Client: The target is a DUF6292 family protein from Streptomyces.

Target sequence: MIRQEWGTWPQALPHWPYVQALDQALTDRGIAPGIVRADRTSRAYCQVDRRQTLYKTLIWDVSRTGARGGVRLHWDEETGWAYAKLGSSPNDLLLTAPVTPLHRVFASPDDVAHVADGLVRHWRTPDGEYGAEWDRASEIRTACEAFRHYRVC

Starting minibinder: GSVTLSEEFTKNGKTADIDVRVEYDEETGELTATVSYIQPYRPRLSEEEMKEAMKKGDELEEEAIEKVLN

Here is the predicted structure of the unmutated complex.
């Protein structure tokens, strides 16, 4: 993609508005995580045409889940939401699976927070059907797609 | 081969860890780089502070790529 106003585009954090909306929904429910992690992974063949994928991970340790174990909620900008149940140690993975009840990659922040609430407070496997999409999904999806194929050289 | 670099980023009393892992498969020519920004949920870097942290992450990624290729 050729951009005449290189450097004025907000390329560093295309998914940040979604993160902020999620933060608000989690805070409103009183289930703020302890740690947040943002990842970007680039894959290149012979250093030509880098493809980047954006991730976000929210982490609740045993002090936040009533000592049942840790919970991890993971978002992939292409495949959507997944969760993990952890043991007492963050290296002790008990279960990981897609959050199949959330039907959208940009699932509504309130629905995501609802799923997180069940996991964090009740150790509940996500269930139900939630098809609502975040109201800014179209705008931010486009920005994430542009970031994914961004190439400097 | 592989290279891992880490750096703590601090701004306005807030901290994030920046971790970089680069793997290069000499047989296929495939390079995979992962940059991670790990912070407490609160206090959290602001959007502008996070942009600064990501510039550092870009610098570390470039350094790690140079090391894995050399």
């Amino acid at each position: 993609m050729i951009r005449q106003e290189w450097g004025t585009w907000p390329q560093a954090l295309p998914h940040w508005p979604y993160v902020q909306a999620l933060d608000q929904a989690l805070t409103d429910r009183g289930i703020a995580p302890g740690i947040v992690r943002a990842d970007r992974t680039s894959r290149a063949y012979c250093q030509v045409d880098r493809r980047q994928t954006l991730y976000k991970t929210l982490i609740w340790d045993v002090s936040r889940t009533g000592a049942r174990g840790g919970v991890r909620l993971h978002w992939d900008e292409e495949t959507g939401w997944a969760y993990a149940k952890l043991g007492s140690s963050p290296n002790d993975l008990l279960l990981t699976a897609p959050v199949t009840p959330l039907h959208r990659v940009f699932a509504s922040p309130d629905d995501v927070a609802h799923v997180a609430d069940g996991l964090v407070r009740h150790w509940r496997t996500p269930d139900g059907e939630y098809g609502a999409e975040w109201d800014r999904a179209s705008e931010i999806r486009t920005a994430c797609e542009a970031f994914r194929h961004y190439r400097v050289c | 081969g592989s290279v891992t670099l880490s750096e703590e980023f601090t701004k306005n009393g807030k901290t994030a860890d920046i971790d970089v892992r680069v793997e290069y498969d000499e047989e296929t020519g495939e390079l995979t780089a992962t940059v991670s920004y790990i912070q407490p949920y609160r206090p959290r870097l602001s959007e502008e502070e996070m942009k600064e942290a990501m510039k550092k992450g870009d610098e570390l990624e470039e350094e790690a790529i140079e090391k894995v290729l050399n």

Consultant: All structures and outcomes here come from computed predictions of the interface, and none from measurement.

Client: The first round is Glu61→Asp, in the binder's helix. What happens?

Consultant: Predicted binding is much weaker, so the starting design remains the current lead. Glu61 forms salt bridges with target Arg40 and Arg50. Aspartate keeps the charge but is one carbon shorter, so reach may matter, although the variant has no reliable bound structure to confirm this.

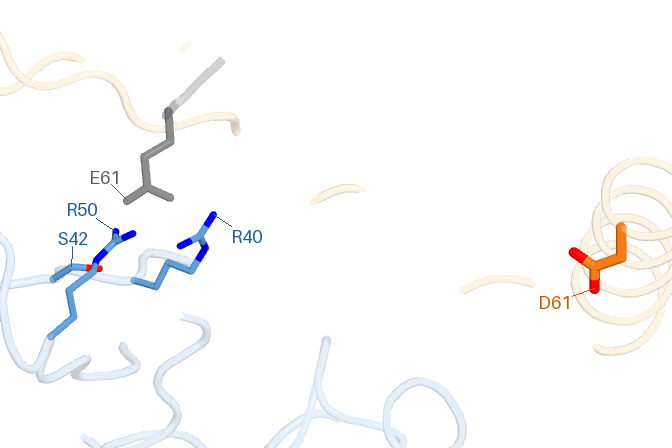
Glu61→Asp overlaid on the earlier pose, with the old side chain gray, the new one orange, and target Arg40, Ser42 and Arg50 blue. In every panel, a dashed line is a polar contact in that particular model; only those that persist from model to model count as bonds in the text.

Client: What about Val35→Tyr, in the binder's third strand?

Consultant: It is predicted to be tolerated, with no gain, and is not kept. Either residue makes a backbone hydrogen bond with target Arg40 and rests against it. Backbone pairing of this kind can accommodate quite different side chains.

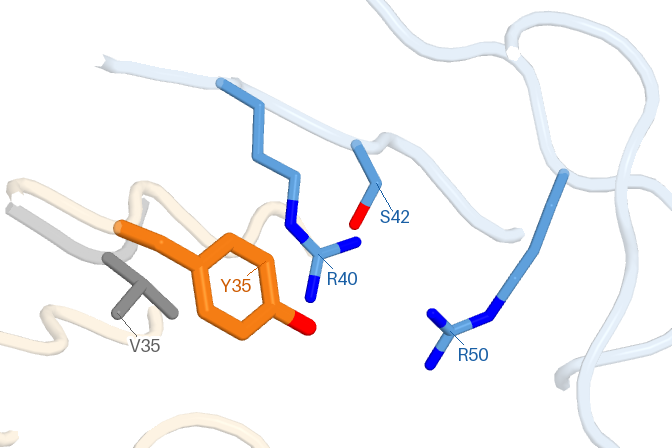
Val35→Tyr beside target Arg40, Ser42 and Arg50.

Client: And Ala33→Tyr, on the same strand?

Consultant: Predicted binding is about the same, so alanine stays. Tyrosine preserves the backbone bond to target Ser42, touches target Trp6 and Ser42, and hydrogen-bonds to target Arg50. Elsewhere, binder Tyr41 loses its hydrogen bonds to target Asp23, which may offset those additions.

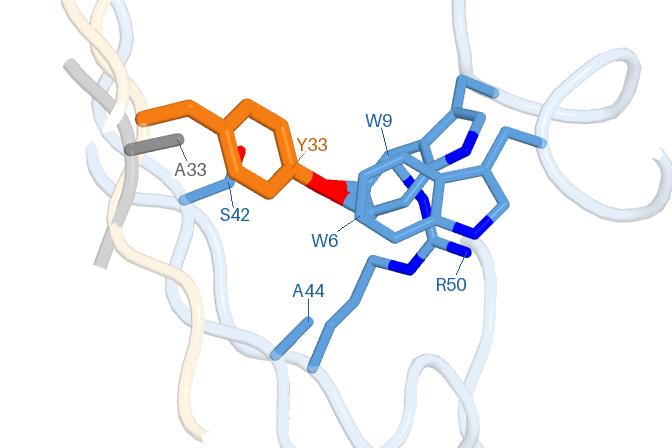
Ala33→Tyr with target Trp6, Ser42 and Arg50.

Client: How does Tyr37→Glu fare, further along the strand?

Consultant: It is predicted to be severely damaging and is dropped. Tyr37 pairs its backbone with target Ala38, whereas the variant cannot be placed on the target with confidence. Glutamate favors strands less than tyrosine does, which might unsettle the pairing.

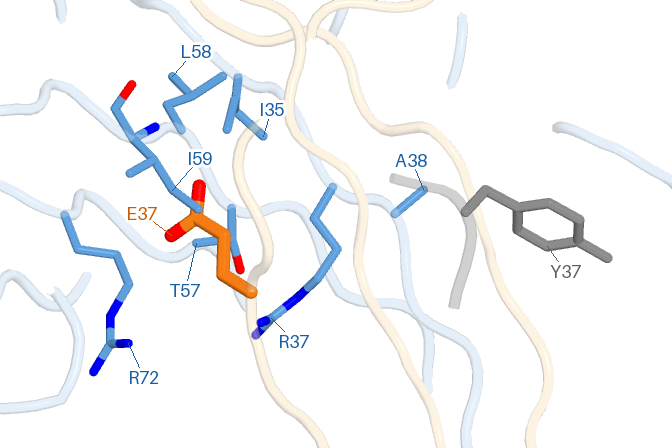
Tyr37→Glu laid onto the earlier pose, near target Ile35, Arg37 and Ala38.

Client: And the opposite charge, Tyr37→Lys?

Consultant: This too is expected to be a much weaker binder, so tyrosine remains. Again there is no dependable model of the new contacts. Since both charges fare badly, losing the aromatic ring or placing any charge here is a likelier cause than the sign of that charge.

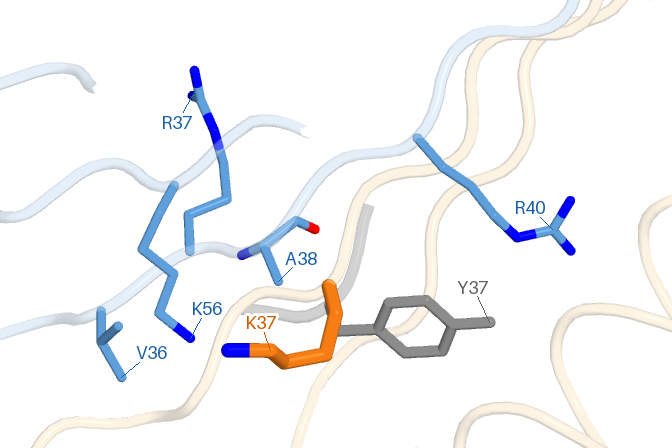
Tyr37→Lys laid onto the earlier pose, near target Val36, Ala38 and Arg40.

Client: What does Leu31→Arg do, near the start of that strand?

Consultant: Predicted binding is stronger, and this becomes the current lead. The backbone bond to target Ala44 persists, but the new positive charge lies near target Arg50, so the local contacts do not explain the gain. Further away, binder Tyr37 and Gln39 now touch target Leu13 and Trp16 respectively, though they also do so in the two neutral rounds.

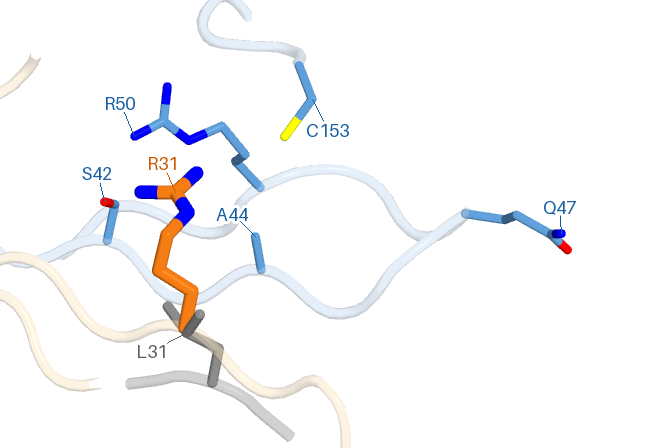
Leu31→Arg among target Ala44, Gln47 and Arg50.

Client: With Arg31 in place, what about Ile38→Leu in the strand?

Consultant: The edit is predicted to be damaging and is set aside. Isoleucine lies against target Arg37, and leucine keeps that contact while also reaching target Ile35. Isoleucine branches next to the backbone, a shape that suits strands, and that may count for more than the extra contact.

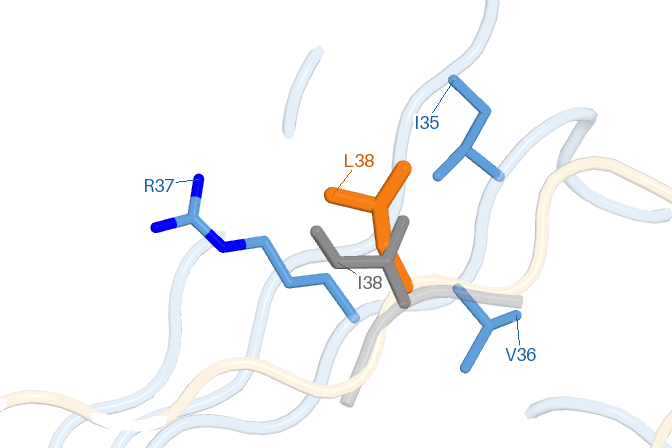
Ile38→Leu beside target Ile35, Val36 and Arg37.

Client: Back at binder position 35, how does Val35→Gln do?

Consultant: Predicted binding is essentially unchanged, and valine is retained. Glutamine maintains both the backbone bond and the packing with target Arg40. Binder Glu61 loses its salt bridge to that arginine, suggesting that this bridge alone is not essential.

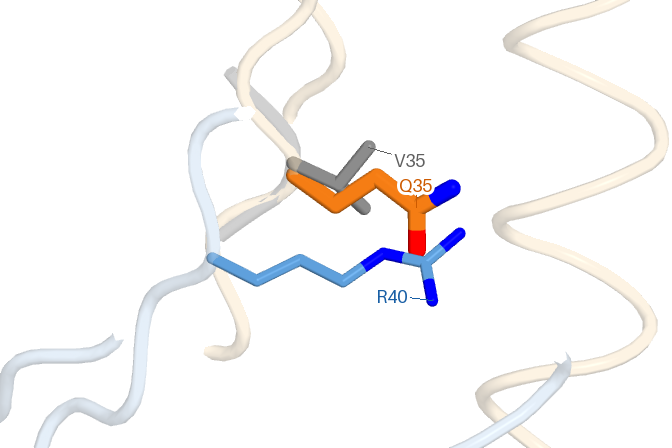
Val35→Gln next to target Arg40.

Client: And Val35→Pro?

Consultant: That is expected to be a far weaker binder and is rejected. Proline still touches target Arg40, but it has no amide hydrogen to donate, and the backbone bond disappears. Binder Arg31 also switches backbone partner from target Ala44 to Tyr45. With tyrosine and glutamine both tolerated, disrupted strand pairing is the likely cause.

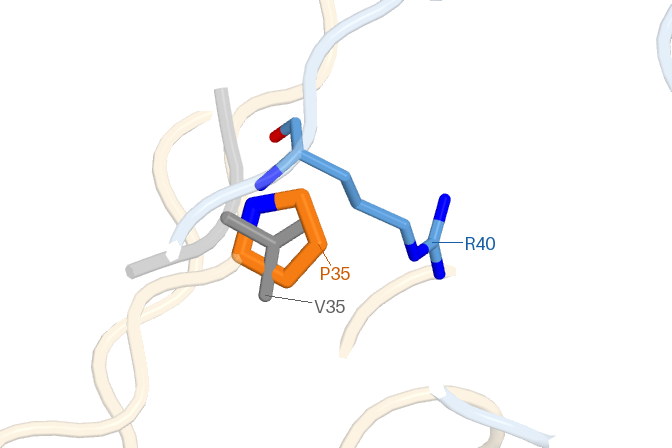
Val35→Pro next to target Arg40.

Client: What comes of Gln39→Trp, at the strand's far end?

Consultant: Predicted binding is weaker, so glutamine stays. Gln39 contacts target Trp16 and pairs with the backbone of target Val36. Tryptophan does both and adds packing against target Val36, Arg37 and Ala38. The contacts leave the decline unexplained, though the large ring may fit awkwardly.

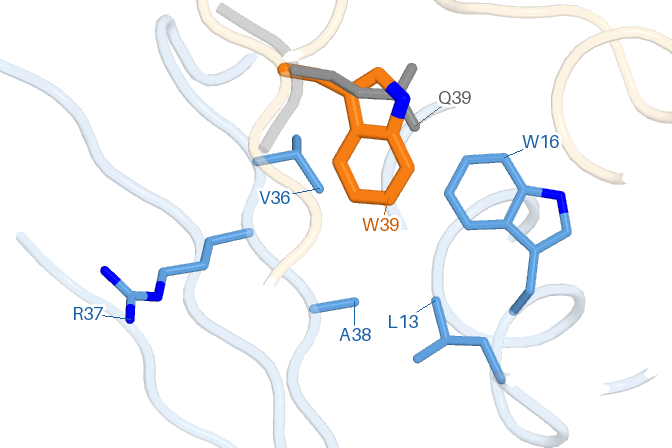
Gln39→Trp with target Trp16, Val36, Arg37 and Ala38.

Client: In the loop after the strand, what about Arg44→Tyr?

Consultant: It is predicted to be damaging and is not carried forward. Binder Arg44 forms a salt bridge with target Asp23 and hydrogen-bonds to the backbone of target Pro33 and Gly34. Tyrosine preserves the packing against target Asp23 and Val36 but loses those polar links, which probably accounts for the drop.

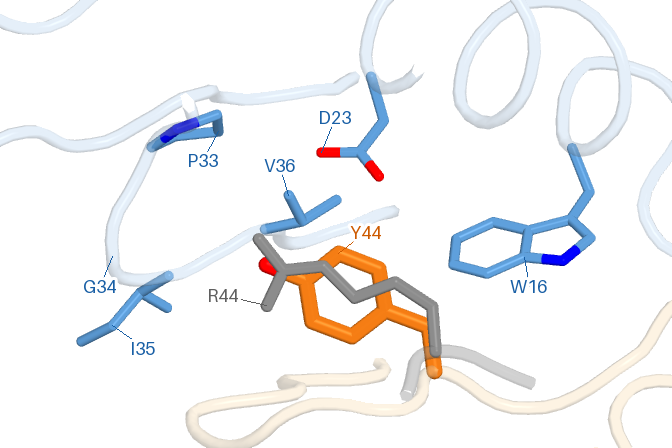
Arg44→Tyr near target Asp23, Pro33, Gly34 and Val36.

Client: How does Arg31→Pro compare with the current lead?

Consultant: It is predicted to be tolerated, but without a benefit, so arginine remains. Proline gives up the backbone bond to target Ala44, leans on target Tyr45 and removes the like charge near target Arg50. These changes may balance, and the end of a strand probably accepts proline more readily than its middle.

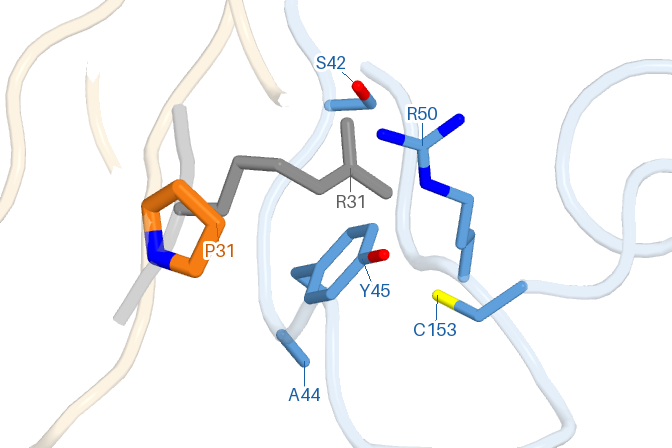
Arg31→Pro with target Ala44, Tyr45 and Arg50.

Client: What happens with Glu47→Met, in the binder's helix?

Consultant: Predicted binding hardly moves, and the edit is not adopted. Glutamate only grazes target Trp16, Pro17 and Gln20. Methionine settles against the first two, but adding nonpolar contact there is apparently not enough.

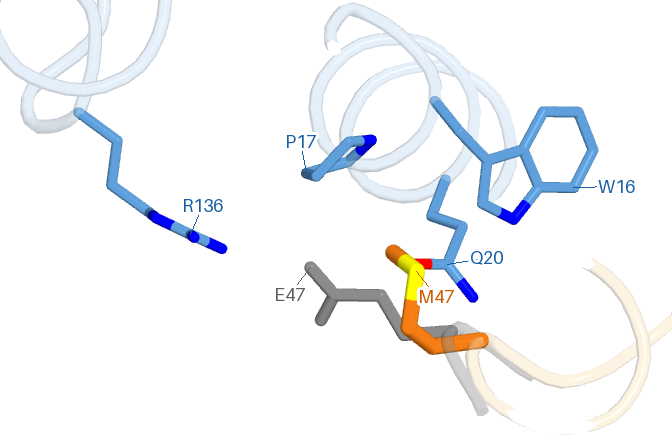
Glu47→Met facing target Trp16, Pro17 and Gln20.

Client: And Arg44→His, back in the loop?

Consultant: This is expected to be a weaker binder, so arginine is kept. Histidine touches only target Val36, losing the salt bridge to target Asp23 and the bonds to the target backbone. Together with the tyrosine result, this suggests that the site favors a long, positively charged hydrogen-bond donor.

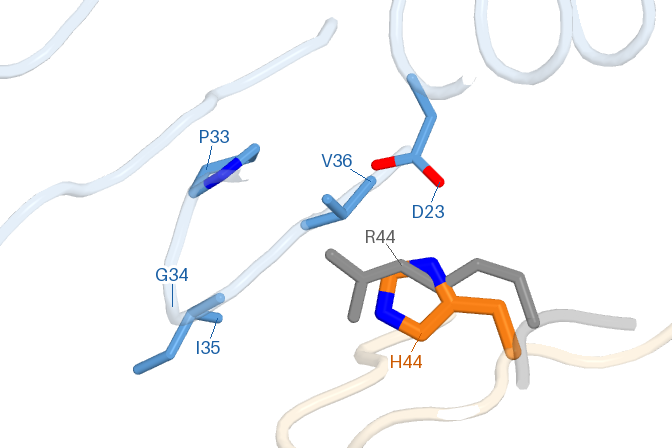
Arg44→His near target Asp23, Pro33, Gly34 and Val36.

Client: What does the round with Glu47→Gln give?

Consultant: The edit is predicted to be advantageous and joins Arg31 in the current lead. Where glutamate made only glancing contact, glutamine rests against target Pro17. The backbone of binder Leu45 gains a hydrogen bond to target Trp16, and binder Glu61 gains one to target Ser42. Methionine also removes the charge without helping, so the neutral but polar amide may be what lets this region settle.

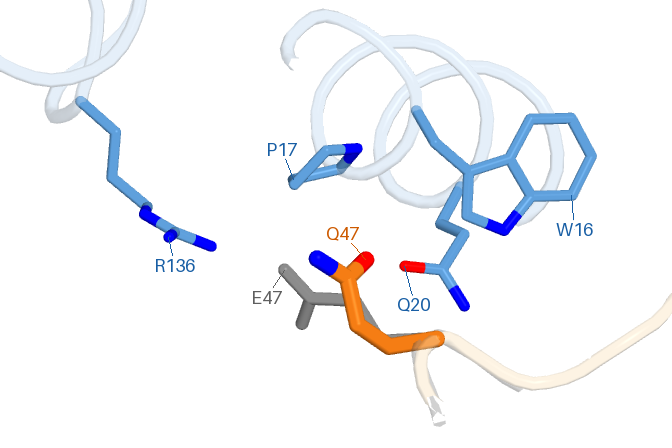
Glu47→Gln facing target Trp16, Pro17 and Gln20.

Client: On that background, what about Arg31→Phe?

Consultant: Predicted binding is much weaker, and the edit is discarded. In the current lead, Arg31 hydrogen-bonds to target Gln47 and forms a salt bridge with target Asp49. Phenylalanine loses both while keeping the backbone bond and packing with target Ala44. Proline is tolerated in the previous lead without those polar links, so a bulky hydrophobic group in polar surroundings may be part of the problem, which would also fit leucine trailing arginine.

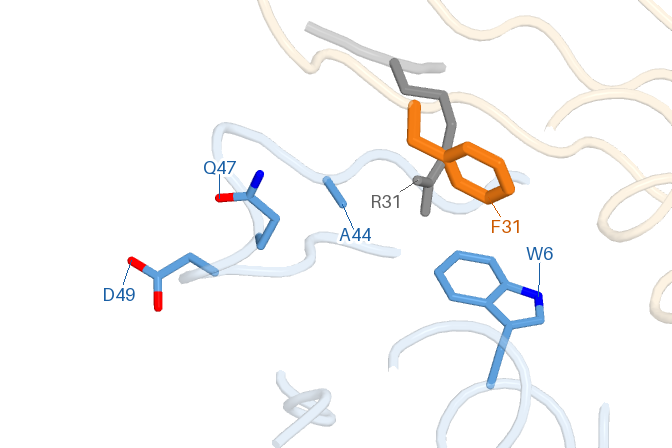
Arg31→Phe among target Trp6, Ala44, Gln47 and Asp49.

Client: And Gln47→Phe in the binder's helix?

Consultant: It is predicted to be severely damaging, so glutamine stays. Binder Gln47 sits against target Pro17, but the variant yields no trustworthy bound arrangement for comparison. A rigid ring may be too bulky for a spot that accepts flexible methionine.

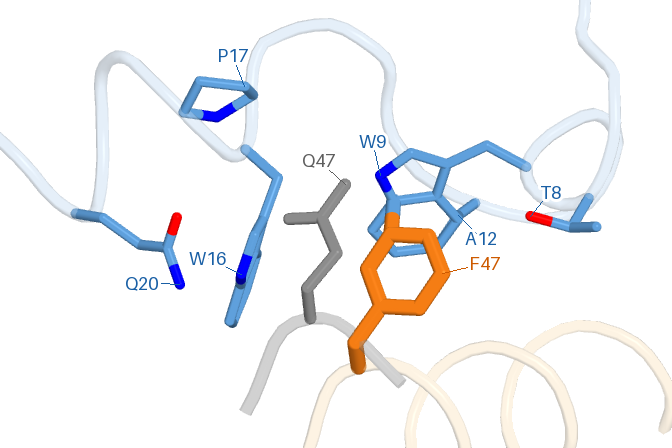
Gln47→Phe laid onto the earlier pose, near target Trp16, Pro17 and Gln20.

Client: Which design comes out best overall?

Consultant: The one carrying Leu31→Arg/Glu47→Gln, which is expected to be a stronger binder than the starting design and has a confidently predicted interface.

Final sequence: GSVTLSEEFTKNGKTADIDVRVEYDEETGERTATVSYIQPYRPRLSQEEMKEAMKKGDELEEEAIEKVLN

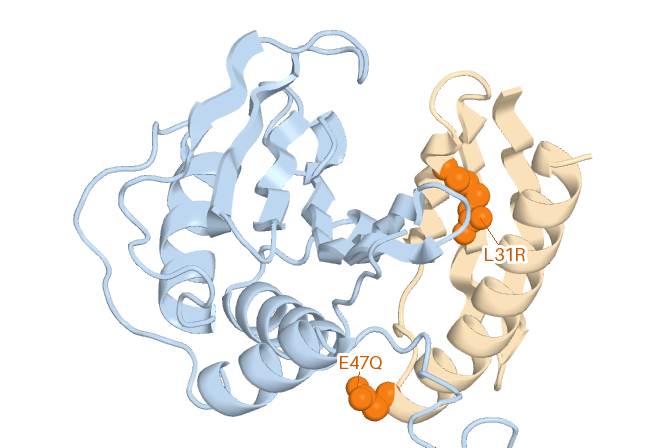
The final complex, with the target pale blue, the binder pale orange and the side chains from Leu31→Arg/Glu47→Gln as orange spheres.

Client: So what does this target want from a binder?

Consultant: The predictions favor a strand that pairs along the target's own. Binder residues 29, 31, 33, 35, 37 and 39 make backbone bonds with target Cys46, Ala44, Ser42, Arg40, Ala38 and Val36, respectively. Position 33 accepts alanine or tyrosine, and 35 accepts valine, tyrosine or glutamine. The far end appears more selective, preferring aromatic Tyr37 against target Leu13, branched Ile38 against target Arg37, and Gln39 beside target Trp16.

Around that strand, the models favor long side chains of complementary charge: binder Arg44 at target Asp23, binder Arg31 near target Asp49, and binder Glu61 at target Arg40. In the helix, neutral, polar glutamine does best at position 47, while Met50 and Met54, neither of them varied, cover target Ala12, Leu13 and Trp16.

The predictions argue against proline in the middle of the paired strand, a charge at binder position 37, a shorter acid at 61, tyrosine or histidine at 44, and large aromatic rings at 31, 39 or 47. Extra packing alone does not reliably strengthen predicted binding.